The surface to be covered lies on a bacterial TfoX N-terminal domain-containing protein, where β-strands sit beside helices. It presents aromatic and aliphatic side chains alongside charged lysine, aspartate and arginine residues.

Target sequence: MKRRKGCTEQKMFGGVCFMINGNMCVGPWKGSLIVRLAKEDHEKTQSLPHAKPMDITGRVMKGWARIEPAGISDDDDLKTWIDRAAKHARSLPAK

Starting minibinder, 65 residues: GPSLEERVLAILLEPAGDEEEVSRQASSPEEARRLAEEAARRIRELGYNYRVFFDTDGRVRLRRN

Predicted complex (target, then binder):
Amino acid sequence: MKRRKGCTEQKMFGGVCFMINGNMCVGPWKGSLIVRLAKEDHEKTQSLPHAKPMDITGRVMKGWARIEPAGISDDDDLKTWIDRAAKHARSLPAK
Amino acid sequence: GPSLEERVLAILLEPAGDEEEVSRQASSPEEARRLAEEAARRIRELGYNYRVFFDTDGRVRLRRN
Repeated sequence: MKRRKGCTEQKMFGGVCFMINGNMCVGPWKGSLIVRLAKEDHEKTQSLPHAKPMDITGRVMKGWARIEPAGISDDDDLKTWIDRAAKHARSLPAK
Repeated sequence: GPSLEERVLAILLEPAGDEEEVSRQASSPEEARRLAEEAARRIRELGYNYRVFFDTDGRVRLRRN
């Protein structure tokens, strides 16, 4: 298996994925935004408006969230989510 | 209006002062490479270290260096 992890992640989400340090940060998906956040914040994130569990793979991925279109229709809201995900991705070991 | 992908890219590349949208679709592989290099430079100026690449269907993607 070659270093194709990024490509595998792209297939799983069916589109563009944006990565920091080789770690997935955010990915647009069918009008929603998939974000990767800290696992310890999983419950806190799910309490935020329009944030749903990331379960499109058939299981809930702890730390990840799917932000519904209403939560990112405003550019300021979209920027807030991207900034959260980018901060988390910058904290992860490089791949 | 702009696609979610374009909005995300614009935010990730939000400027060191550039008014031109860097998520513009490339008309050729060579243009895509030039846009990717420019996007990588701007991301570095913002404190992010991304590598921009395109996949086999011509989409522009970001990946950390």

All structures here come from models, and effects on binding are predicted by scoring their interfaces, not measured. Each variant is built on, and compared with, the best design so far, called the reference.

The swap R59K, in the binder's third strand, scores about level with the start. It keeps the positive charge, and neither design can be placed reliably on the target.

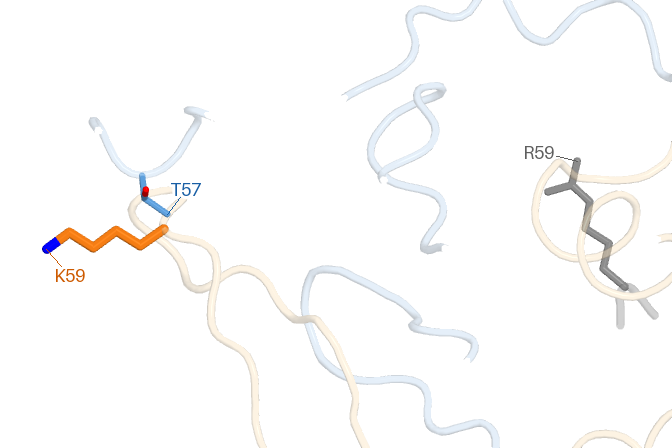
R59K near target Thr57, with the old side chain gray, the new one orange and target residues blue. These views use one predicted model apiece and draw its polar contacts as dashes; the text goes by what most predictions agree on, which may be fewer bonds.

R61F, in the same strand, makes little difference in silico. An aromatic ring replaces a charge, but the binder's placement remains uncertain.

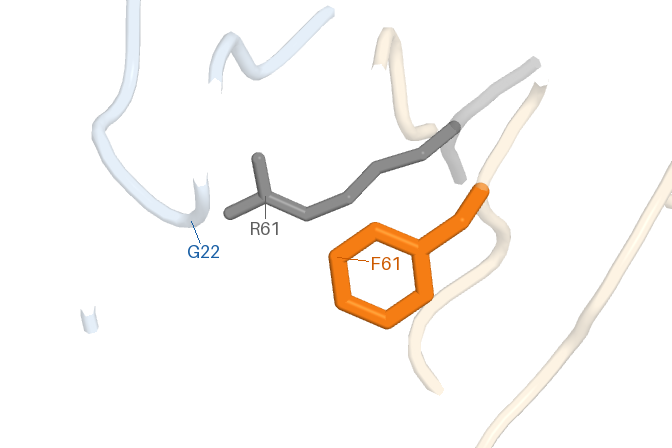
R61F near target Gly22.

Pairing R24Y in the first strand with Y48L in a loop gives a variant that is inferior by the score. There are no dependable contacts to explain this, and the two effects cannot be separated.

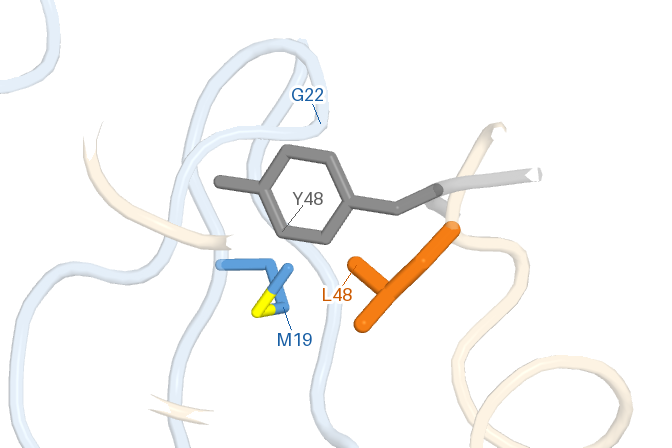
Y48L with target Met19 and Gly22.

Y50L and R63K, in the second and third strands, leave predicted binding about unchanged. One removes a ring and the other conserves a charge; docking is still unresolved.

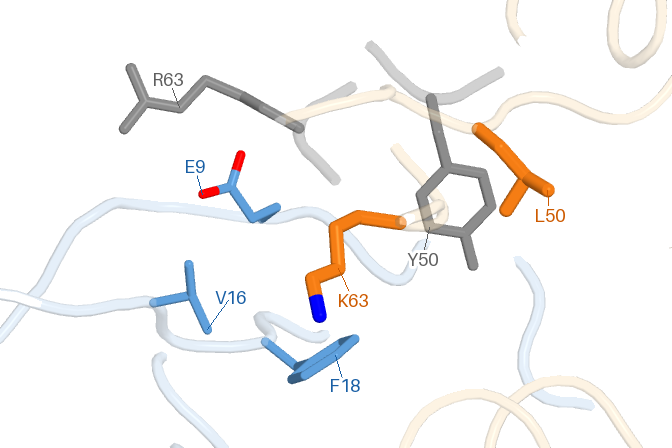
Y50L and R63K with target Glu9, Val16 and Phe18.

L12T, in the first helix, roughly ties with the reference. Threonine is smaller and more polar than leucine, but without a settled interface the tie says little about this position's needs.

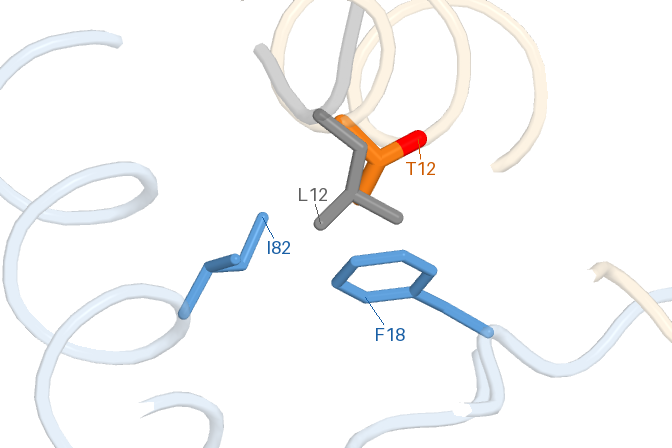
L12T with target Phe18 and Ile82.

The loop swap Y48Q is about neutral by the score. Trading the ring for an amide produces no clear binding mode, so the start remains the reference.

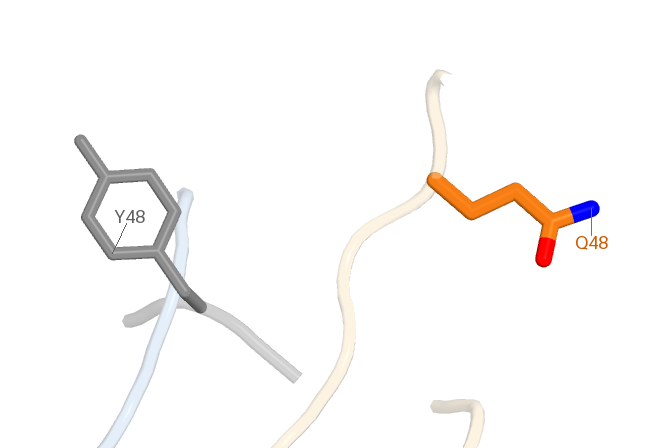
Y48Q, with no target residue close enough to draw.

V22I in the first strand, together with E31A in the second helix, outperforms the reference in silico. The binder now has a credible placement, in which its Ile22 grazes target Phe18 and Met19 and its Ala31 makes no consistent contact. The extra carbon may suit that nonpolar surface, or alanine may steady its helix, but neither swap can be credited alone. Both are carried forward.

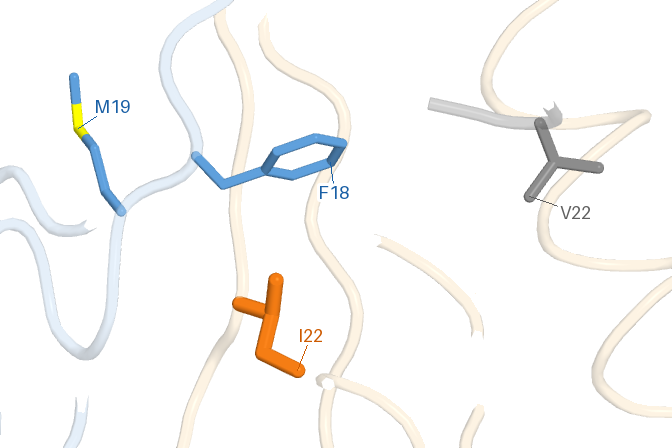
V22I with target Phe18 and Met19.

L4A, early in the first helix, is predicted to weaken binding. Binder Leu4 nestles against target Pro28, Ile72 and Leu78, whereas the alanine variant has no reliable placement. A methyl group is probably too short to fill this hydrophobic patch.

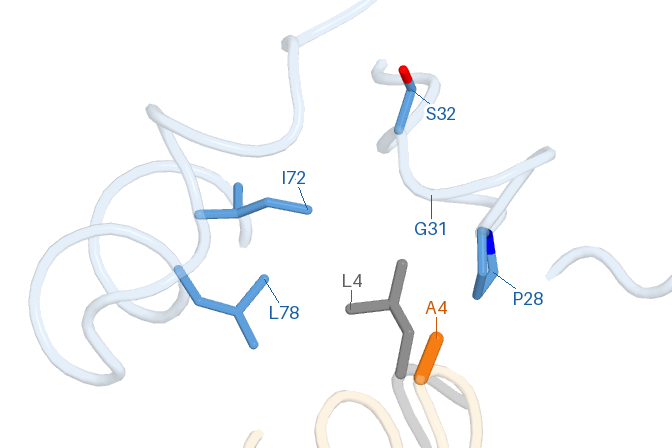
L4A with target Pro28, Gly31, Ser32, Ile72 and Leu78.

Q25Y, in the first strand, is far inferior by the score. Binder Gln25 hydrogen-bonds to target Arg4 in the reference, and with tyrosine the docking becomes uncertain. A rigid ring may fit poorly where a slim, flexible amide is accommodated.

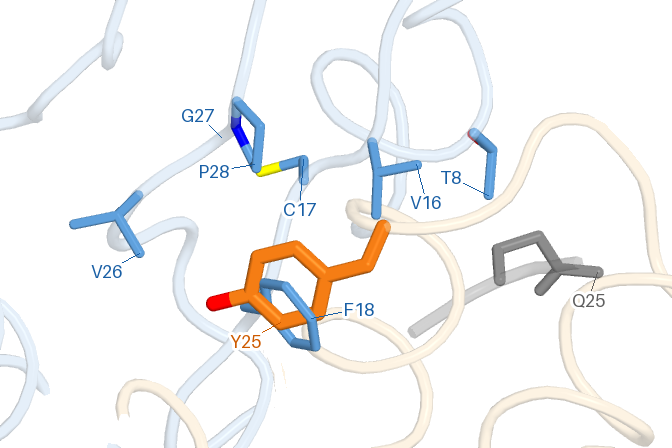
Q25Y overlaid on the reference pose, with target residues including Val16, Cys17 and Phe18.

With S23E and R24Y, neighbors in that strand, the design underperforms badly in silico. In the reference, binder Ser23 shares a backbone hydrogen bond with target Met19, while binder Arg24 lies against target Val16 and Phe18. The variant has no well-defined interface. Added charge or bulk may disturb the strand pairing, though either swap could be responsible.

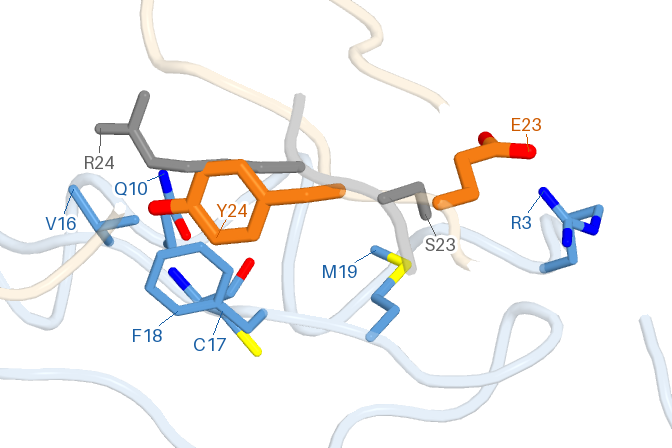
S23E and R24Y overlaid on the reference pose, with target residues including Val16, Phe18 and Met19.

R24I alone is predicted to strengthen binding greatly. Where arginine touched target Val16 and Phe18, isoleucine rests on Phe18 only. Being β-branched and nonpolar, it plausibly favors the strand conformation and covers the ring without bringing a charge along. The binder also shifts: its Glu5 moves from target Phe18 to Pro28, and its Glu19 settles against target Ile20 and Arg90. Some of the gain may therefore arise away from the swap. This variant becomes the reference.

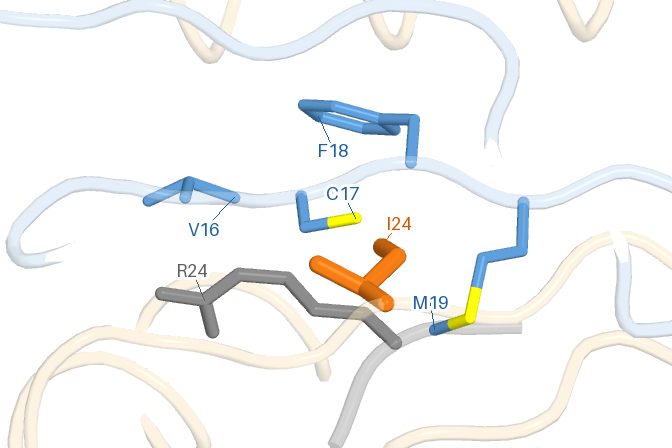
R24I with target Val16, Cys17, Phe18 and Met19.

S27L, in the loop after the first strand, underperforms by a wide margin in silico. Binder Ser27 only brushes target Gly14 and Gly15, yet with leucine the binder is no longer placed reliably. This close approach to the target backbone may leave little room for a larger side chain.

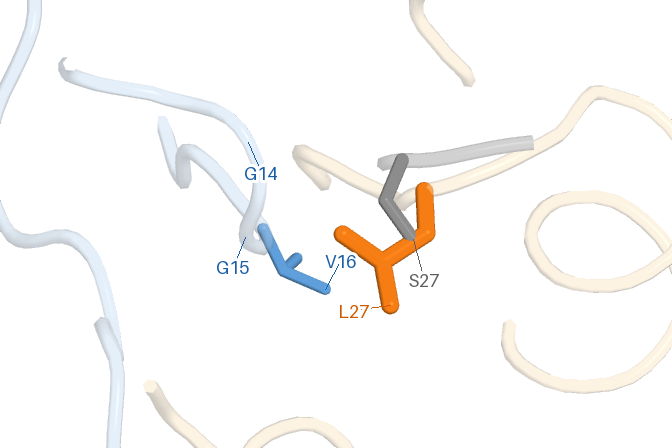
S27L overlaid on the reference pose, with target Gly14, Gly15 and Val16.

Combining R7L in the first helix with S27E is predicted to weaken binding sharply. Binder Arg7 hydrogen-bonds to the backbone of target Ile72 and Ser73, forms a salt bridge with Asp75 and leans on Leu78. Leucine could supply only the nonpolar contact, while glutamate enlarges the side chain beside the target's two glycines. No trustworthy pose remains, and either swap, or both, may be the cause.

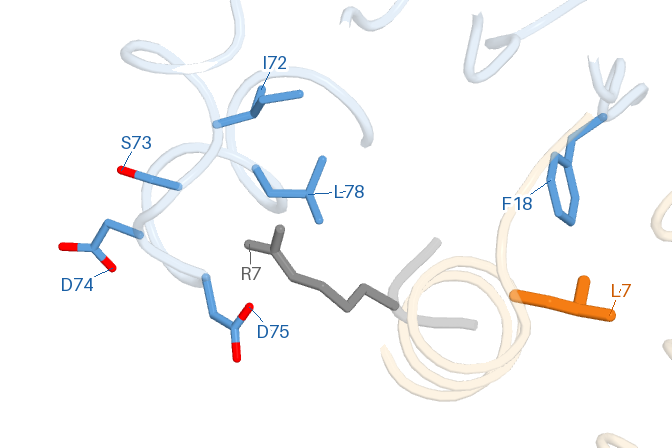
R7L overlaid on the reference pose, with target residues including Ile72, Ser73, Asp75 and Leu78.

P15V, late in the first helix, is superior by the score. Proline had no lasting contact, whereas valine sits against target Lys79 and hydrogen-bonds through its backbone to target Arg90. In the following loop, binder Glu19 and the backbone of Glu20 gain hydrogen bonds to target Asn21. Replacing proline restores a backbone NH, which may regularize the helix end and help position the loop. The swap joins the reference.

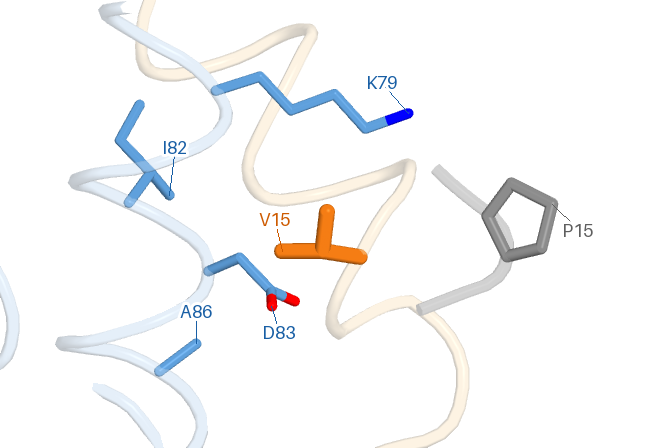
P15V with target Lys79, Ile82, Asp83 and Ala86.

Next door, A16F underperforms in silico. Alanine scarcely reaches target Ile20, while phenylalanine packs against it, and binder Glu20 gains a salt bridge to target Arg90. However, binder Glu14 and Val15 lose their hold on target Lys79, and binder Glu19 leaves target Ile20. The ring seems to win its own contact at its neighbors' expense.

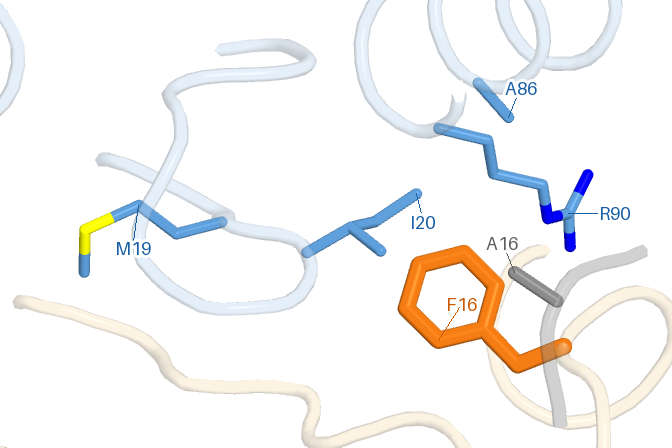
A16F with target Met19, Ile20, Ala86 and Arg90.

R7K with A16E, both in the first helix, is greatly inferior by the score. The binder docks differently. Its Glu16 contacts target Met24 and Trp64 and forms salt bridges with Arg36 and Lys95, while its Lys7 merely skims target Thr57, replacing arginine's network around target Asp75. Lysine keeps the charge but lacks arginine's broad hydrogen-bonding group, and glutamate may favor the other site. The paired swaps leave the cause open.

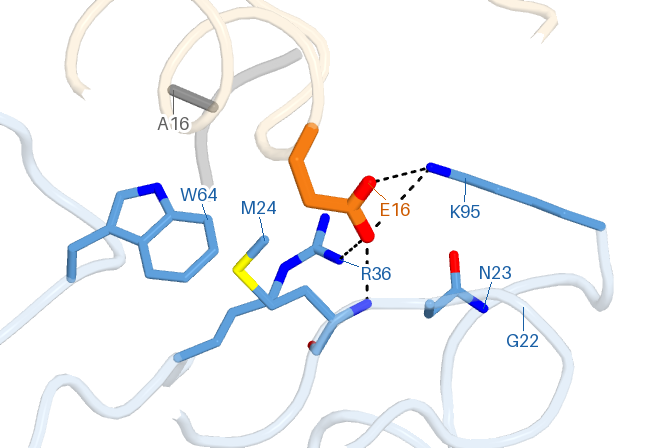
A16E with target residues including Met24, Arg36, Trp64 and Lys95.

The best design overall carries P15V, V22I, R24I and E31A. It far outperforms the start in silico, and its interface is modelled with confidence.

Final sequence: GPSLEERVLAILLEVAGDEEEISIQASSPEAARRLAEEAARRIRELGYNYRVFFDTDGRVRLRRN

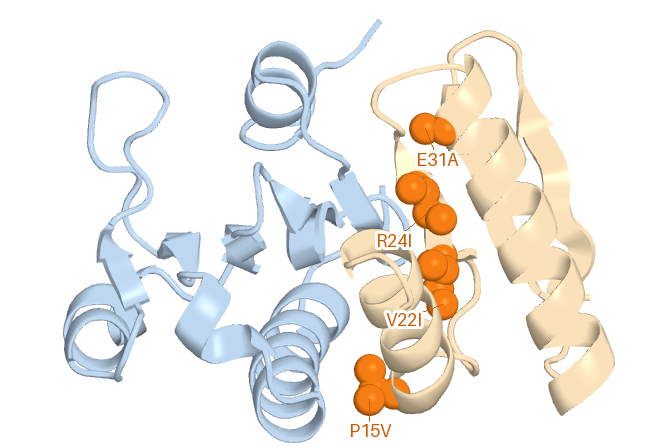
The final complex, with the target pale blue, the binder pale orange and side chains that differ from the start as orange spheres.

The predictions favor a binder that lays a helix and a strand against this target. The helix offers a nonpolar face: binder Leu4 meets target Pro28, Ile72 and Leu78; binder Val8, Leu9 and Leu12 gather on target Phe18; and binder Ile11 covers target Leu78, Lys79 and Ile82. Valine is preferred to proline at binder position 15. Complementary charges border this face, pairing binder Arg7 with target Asp75, binder Glu14 with target Lys79, and binder Asp18 and Glu19 with target Arg90.

Along the strand, binder Glu21, Ser23 and Gln25 pair backbone to backbone with target Asn21, Met19 and Cys17, and a branched hydrophobic residue, isoleucine, is favored at binder position 24, over target Phe18. On the binder, the predictions argue against shortening Leu4 or placing bulky side chains at positions 16, 25 and 27. They also suggest keeping Arg7 and Ser23 and avoiding tyrosine at 24, although that evidence comes only from paired swaps.